The nanobody in this study covered a patch on a bacterial GNAT family acetyltransferase. The patch combined a helical face, with small and aliphatic side chains beside an arginine, and a neighbouring turn between strands.

Target sequence: MEIRDVTSADIPAAVILWSRVGLTRPWNPPETDLQRALDGPTSTVLGAFDGERGLVGTAMVGHDGHRGWIYYLAVDSGHRSTGLGRQLMAAAETWLRAEGAVKVQLMIRSGNDAVLGFYDHLGYEDSDVQVRSKWLDR

Starting nanobody: QVQLQESGGGLVQAGGSLRLSCAASAASFSIQLMGWYRQAPGKERAAAAAAAKDGLTYAADSVKGRFTISRDNAKNTVYLQMNSLKPEDTAVYYCAAVVYTDKGRDYWGQGTQVTVSS

This is the structural model for those sequences.
Amino acid sequence: MEIRDVTSADIPAAVILWSRVGLTRPWNPPETDLQRALDGPTSTVLGAFDGERGLVGTAMVGHDGHRGWIYYLAVDSGHRSTGLGRQLMAAAETWLRAEGAVKVQLMIRSGNDAVLGFYDHLGYEDSDVQVRSKWLDR
Amino acid sequence: QVQLQESGGGLVQAGGSLRLSCAASAASFSIQLMGWYRQAPGKERAAAAAAAKDGLTYAADSVKGRFTISRDNAKNTVYLQMNSLKPEDTAVYYCAAVVYTDKGRDYWGQGTQVTVSS
Repeated sequence: MEIRDVTSADIPAAVILWSRVGLTRPWNPPETDLQRALDGPTSTVLGAFDGERGLVGTAMVGHDGHRGWIYYLAVDSGHRSTGLGRQLMAAAETWLRAEGAVKVQLMIRSGNDAVLGFYDHLGYEDSDVQVRSKWLDR
Repeated sequence: QVQLQESGGGLVQAGGSLRLSCAASAASFSIQLMGWYRQAPGKERAAAAAAAKDGLTYAADSVKGRFTISRDNAKNTVYLQMNSLKPEDTAVYYCAAVVYTDKGRDYWGQGTQVTVSS
């Protein structure tokens, strides 16, 4: 298992993986998000590459001058409970430390109790905040 | 080492069709992803379409409904049917393949020119 930055050549594989694991939505164009993360000076997308299955995991990671953020944490269904999610999170945290970030945040869908336990074991805590949203293109 | 051979490019009028093919050096390599990127004059290379070994496909929004990708795993060959071509589809189309048994190397063809006249 090799963890490295994805490249533009890896975009189709990443979008296919995200589709397999249910992370894509018609109103959110994932390839635009991915390309912006790769092109941006404060972000990247990490990929986990299996010699037989190819791209089997991702983590999009970046910072905005205040906090680090992780999005698009994806693990192929055949690699669940293998520690791959933990390895991707550790790589994202290492990348953020090298960028000078001191705190990282992420968002979890309501009602996903299984994923809360995963992040709890990694030391992630409830931030005791609400996230409010507004569409800027409407 | 994987070598990719593209064919099927050329000059076509708007509204026309072309079919690209890309054959990988046939043999013992397991190729997880094959597809096409395209680079228009003065633009960055961008993904057009790709097919995974398991049958899942990717198509960029700009070509969905017009381009159809298919893959023959036994021949390590991928085909791109391009219909309803527009002048903005004019580009060099590069075949790409990812071979993860070769430490995740990306392989690229030499490119084939597609020119769509208005």

All structures and binding outcomes here were computed, so any could be mistaken. Numbering ran sequentially along each chain, without an antibody scheme. Each trial mutated the incumbent, the best nanobody up to that point.

## Trial 1: A52Y, Y100L

In the binder's CDR2, A52 lay against target I16, while Y100 in CDR3 rested on target F49, G51 and G54. Mutated together, they underperformed the incumbent by far in silico. No reliable pose emerged, leaving the cause unclear.

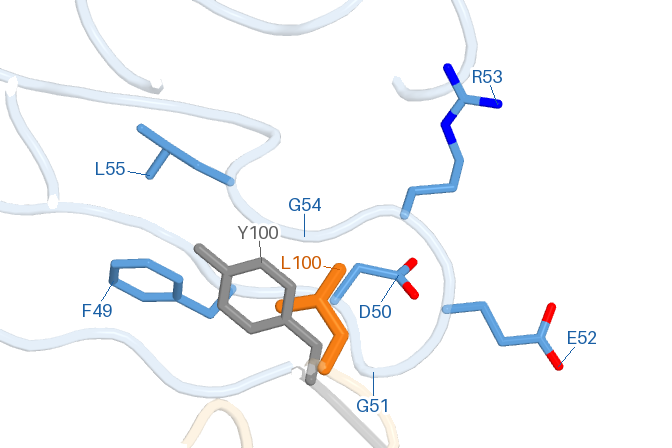
Y100L near target F49, G51 and G54, with the old side chain gray, the new one orange and target residues blue. Throughout, dashed lines are the polar contacts of just the one model drawn; the text goes by what most predictions agree on, which may be fewer bonds.

## Trial 2: D54N, L56Y, Y100F

CDR2's D54 formed a salt bridge with target R20, and L56 touched target I16 and R20. Y100F removed the hydroxyl from the ring over target F49. In silico, the variant underperformed badly. It could not be placed with confidence, so charge loss and added bulk remained only suspects.

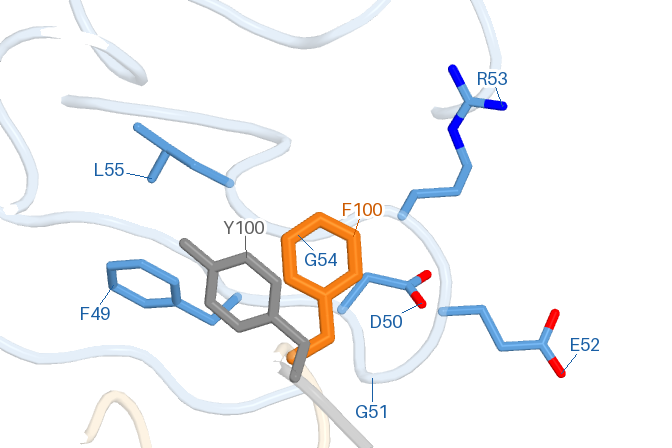
Y100F beside target F49, G51 and G54.

## Trial 3: D54E, A59V, Y100L

These mutations lengthened the acid paired with target R20, enlarged a CDR2 alanine that grazed target E31, and replaced the ring on target F49. The trio underperformed heavily in silico, with no dependable pose to explain why.

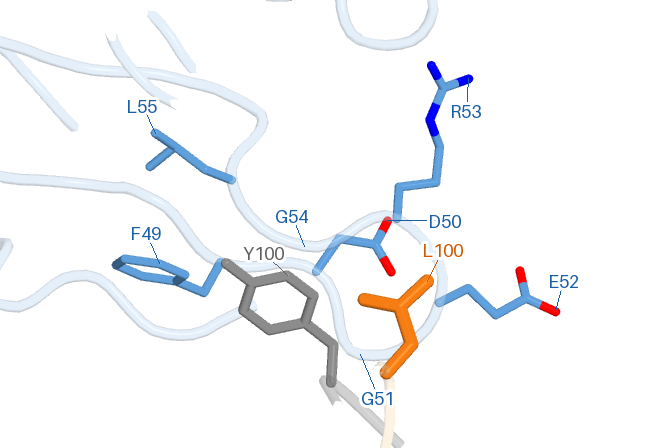
Y100L with target residues F49 to L55.

## Trial 4: Q32Y, L33V, A50I

In CDR1, Q32 brushed target E52 and R53, and L33 contacted target A13. CDR2's A50 just reached target P12. This variant also underperformed severely in silico. Its placement was uncertain, though larger side chains may have crowded the interface.

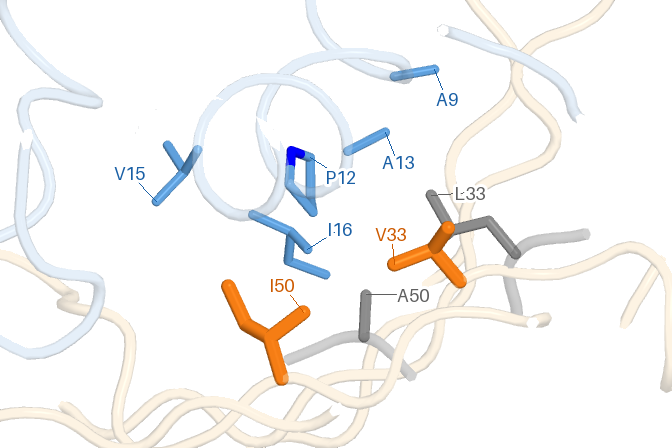
L33V and A50I near target P12, A13 and I16.

## Trial 5: A52Y, L56D, T101G

Binder A52 and L56 shared target I16, with L56 also against target R20. CDR3's T101 made a backbone hydrogen bond to target G51. The combination outperformed the incumbent in silico and replaced it.

Y52 covered target A13 and I16, while D56 kept the I16 contact and added a second salt bridge to target R20. G101 lost the backbone bond, but binder Y58 and D106 gained hydrogen bonds to target E31 and T7, respectively. Wider coverage and better charge pairing probably helped, although no mutation was isolated.

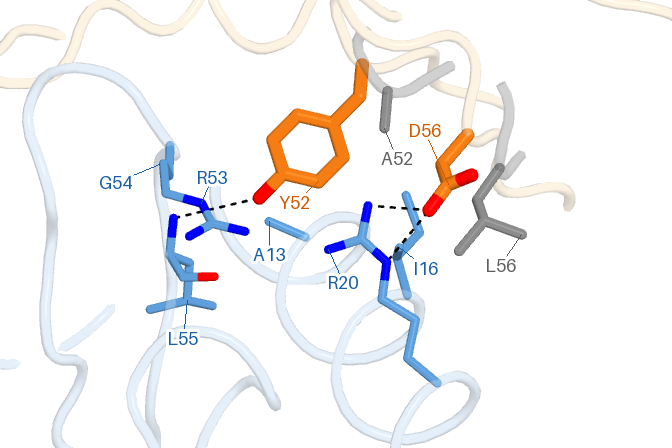
A52Y and L56D with target A13, I16 and R20.

## Trial 6: Y100L, D106Y

Binder Y100 lay on target F49 and G54. D106, in CDR3, bonded to target T7 and touched target A9, but sat near the like charge of target D10. The pair underperformed in silico.

The pose shifted, with L100 meeting target E52 and R53, and Y106 hydrogen bonding to target D10 and the A9 backbone. These plausible contacts did not explain the setback.

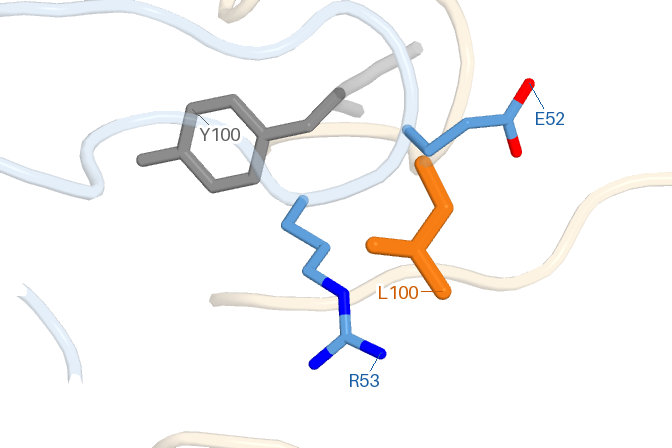
Y100L beside target E52 and R53.

## Trial 7: D54E, D56L, Y100F

Both binder aspartates paired with target R20; one was lengthened and the other returned to leucine. The ring on target F49 and G54 lost its hydroxyl. Marked underperformance followed in silico. No credible pose formed, perhaps because the charge pairing was disrupted.

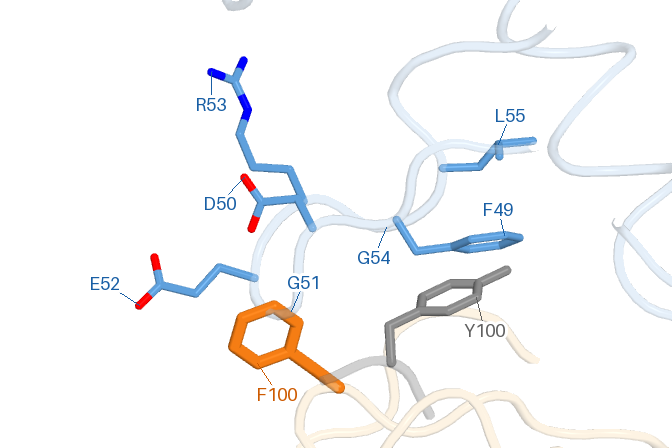
Y100F near target F49 and G54.

## Trial 8: L33P, Y52H, G101R

Binder L33 skimmed target A9 and A13, Y52 covered target A13 and I16, and G101 lightly met target G51. The mutant underperformed by a wide margin in silico and had no trustworthy pose. Proline restricts a backbone and arginine needs room that glycine does not, so either might have disturbed a loop.

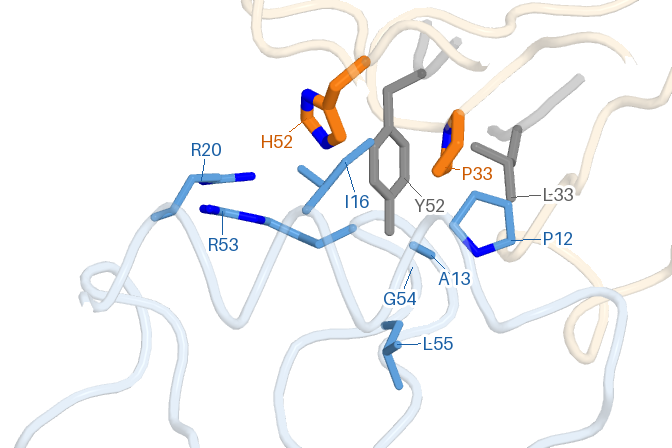
Y52H and L33P near target A13, I16 and R20.

## Trial 9: S28N, V98Y, D106Y

CDR1's S28 had no lasting contact, and CDR3's V98 grazed target A9 and D10. Binder D106 still bonded to target T7, close to the acidic D10. In silico, this set outperformed the incumbent and was carried forward.

N28 stayed free, Y98 reached target G54, and Y106 lay on target A9 and D10, hydrogen bonding to the latter. Trading repulsion for a hydrogen bond plausibly helped, but D106Y had also featured in trial 6, so any benefit seemed to depend on its companions.

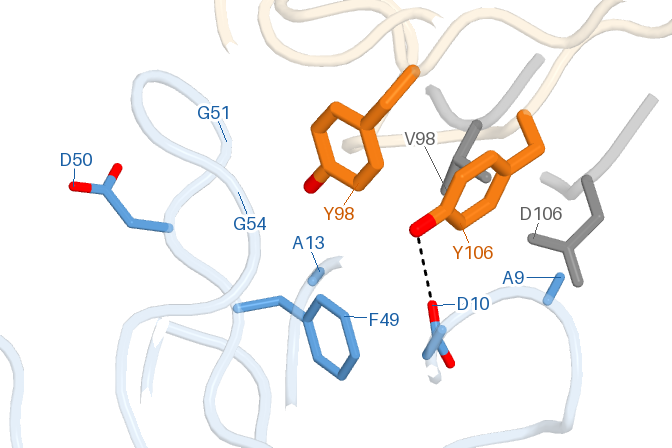
D106Y and V98Y with target A9, D10 and G54.

## Trial 10: A50Y, D56Y

Binder A50 sat against target P12, and D56 touched target I16 while pairing with R20. With tyrosine at both positions, the design underperformed drastically in silico. No pose was convincing; crowding at the helix and a lost salt bridge were both possible causes.

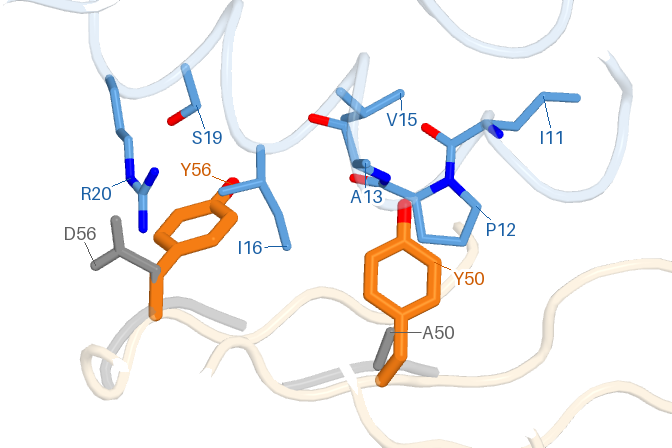
D56Y and A50Y near target P12, I16 and R20.

## Trial 11: Y52G, D56N, Y58S

Binder Y52 covered target A13 and I16, and D56 paired with target R20. CDR2's Y58 spanned target P12, V15, I16 and E31. The resulting nanobody greatly underperformed in silico.

It adopted a different pose, with G52 hardly reaching target P12, N56 on target A9, and S58 on target P12 and A13. Removing two rings and a charge probably left too little to hold CDR2 in place.

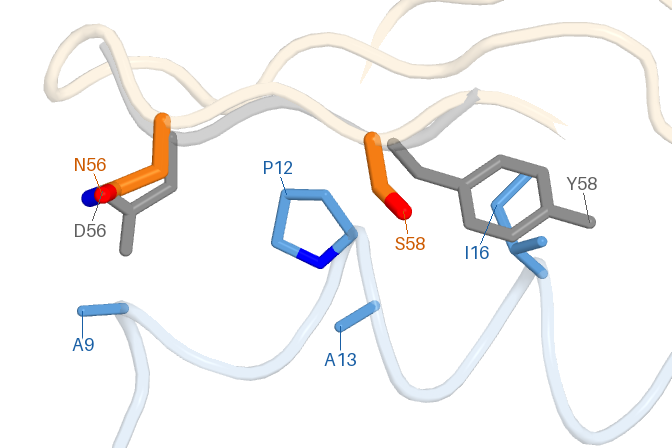
Y58S and D56N with target A9, P12 and A13.

## Trial 12: Y52N, D54N

Asparagines replaced the binder's ring over target A13 and I16 and one of its two acids at target R20. The variant roughly matched the incumbent in silico, and was not adopted.

N52 only brushed target I16, and N54 made no stable contact. Neither original side chain appeared essential here, possibly because binder D56 and Y58 remained.

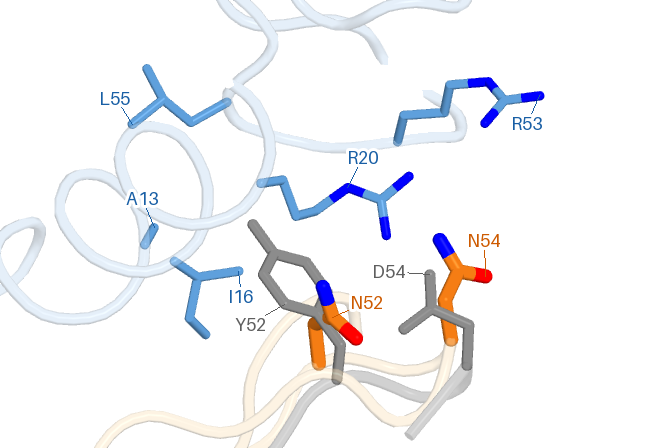
Y52N and D54N near target A13, I16 and R20.

## Trial 13: Y100L, G104A

Binder Y100 now rested on target G51 and E52, while G104, also in CDR3, had no persistent contact. The double mutant outperformed the incumbent in silico and took its place.

L100 lay against target E52 and R53, and A104 stayed clear. Binder Q32 and G101 gained hydrogen bonds to the backbones of target R53 and G51, respectively, although Y58 lost target E31. Leucine may have let the loops settle against the turn. Its poor showing in earlier combinations suggested that context mattered, perhaps including a stiffer loop with A104.

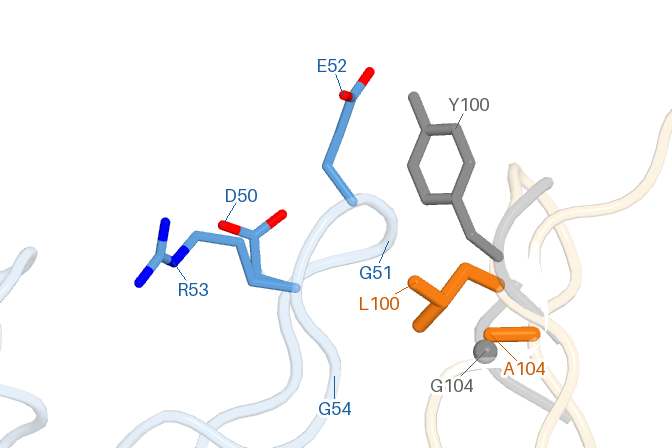
Y100L and G104A near target G51, E52 and R53.

## Trial 14: L33V, L100Y

Binder L33 made glancing contact with target P12 and I16, and L100 sat on target E52 and R53. Shortening the first and restoring tyrosine at the second brought steep underperformance in silico.

The pose moved: V33 grazed target I16 and R53, while Y100 covered target F49, G51 and G54 and bonded to E2. Binder Q32 lost its bond to target R53, and framework Y37 lost target A9, probably outweighing the new contacts.

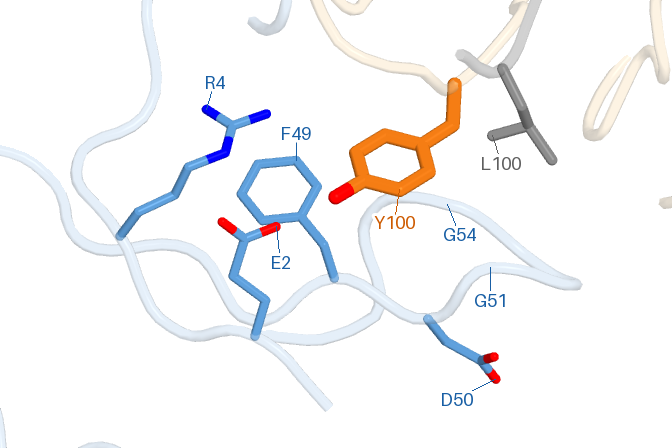
L100Y with target E2, F49, G51 and G54.

## Trial 15: Y52I, D56F, Y98F

Binder Y52 spanned target A13, I16 and R20, D56 paired with R20, and Y98 skimmed target R4, F49 and G54. In silico, this more hydrophobic variant underperformed substantially.

I52 touched only target I16, and F98 met target F49. F56 still contacted target I16 and R20 but could form no salt bridge, suggesting that nonpolar contact was a poor substitute for charge there.

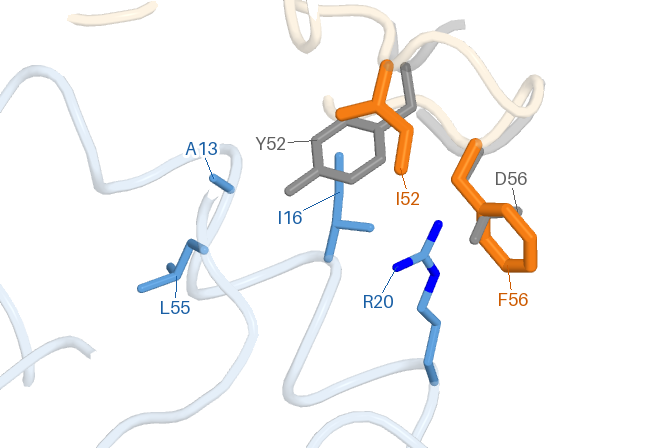
Y52I and D56F beside target A13, I16 and R20.

## Trial 16: D56N, Y58F, L100F

The mutations neutralized an acid paired with target R20, removed the hydroxyl from the ring on target P12, V15 and I16, and enlarged the leucine at target E52 and R53. The design underperformed sharply in silico.

In a shifted pose, N56 scarcely met target R20 and R53, F58 slid toward target S19 and R20, and F100 lay on target F49 and G51. Binder D54 also lost its salt bridge, and leaving R20 without either partner was a likely cost.

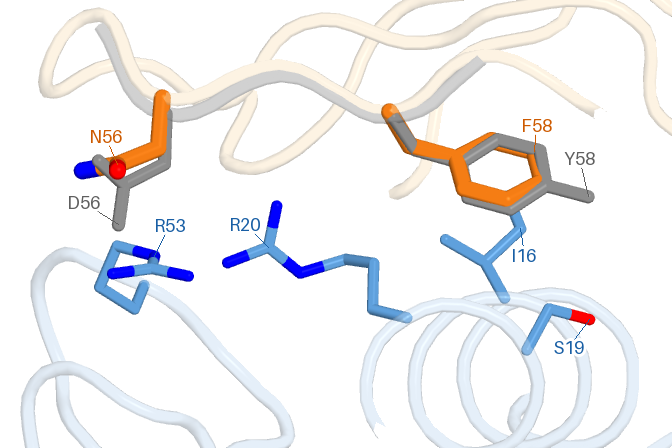
Y58F and D56N with target I16, S19 and R20.

## Trial 17: L33Y, L100I

Binder L33 lightly touched target P12 and I16, and L100 contacted target E52 and R53. Against the incumbent, the pair underperformed by far in silico.

Y33 touched target A13 and bonded to the A9 backbone, while I100 kept only target E52. Isoleucine's branching may have suited the turn poorly, but the contacts did not account for so large a drop.

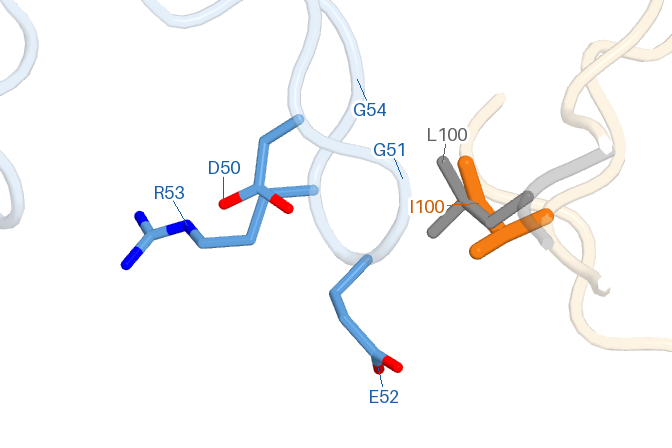
L100I near target E52 and R53.

## What the predictions favored

The best design came from trial 13 and carried S28N, A52Y, L56D, V98Y, Y100L, T101G, G104A and D106Y. It far outperformed the starting nanobody in silico, with a confidently modelled interface.

Final nanobody: QVQLQESGGGLVQAGGSLRLSCAASAANFSIQLMGWYRQAPGKERAAAAAAYKDGDTYAADSVKGRFTISRDNAKNTVYLQMNSLKPEDTAVYYCAAYVLGDKARYYWGQGTQVTVSS

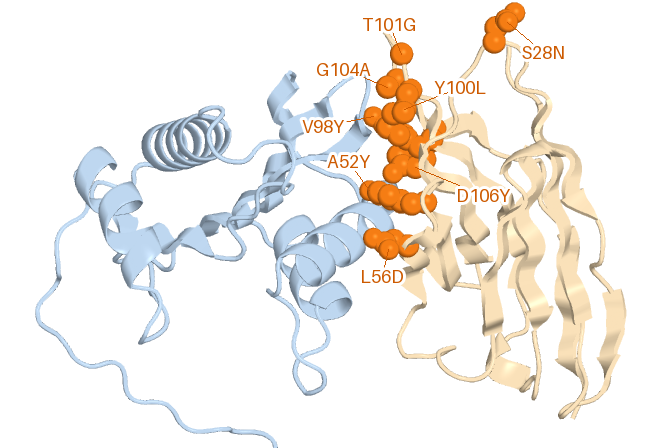
The final complex, with the target pale blue, the binder pale orange and side chains differing from the start as orange spheres.

On the target's helix, the predictions favored tyrosines at binder positions 37, 52 and 58 over target A9, P12, A13, V15 and I16, with small alanines at 47 and 50 against P12. They favored an acid at 56 facing target R20, and a neutral hydrogen-bonding tyrosine at 106 beside target D10. Binder Y52 and D54 proved replaceable together with little predicted change.

At the turn, the preferred arrangement was binder L100, in the company of A104, against target E52 and R53, with Q32 and G101 bonding to the target backbone. The changes to avoid were removing the charge at 56, enlarging 50, and replacing L33 or Y58. Each appeared only in designs that underperformed heavily in silico, though always alongside other mutations.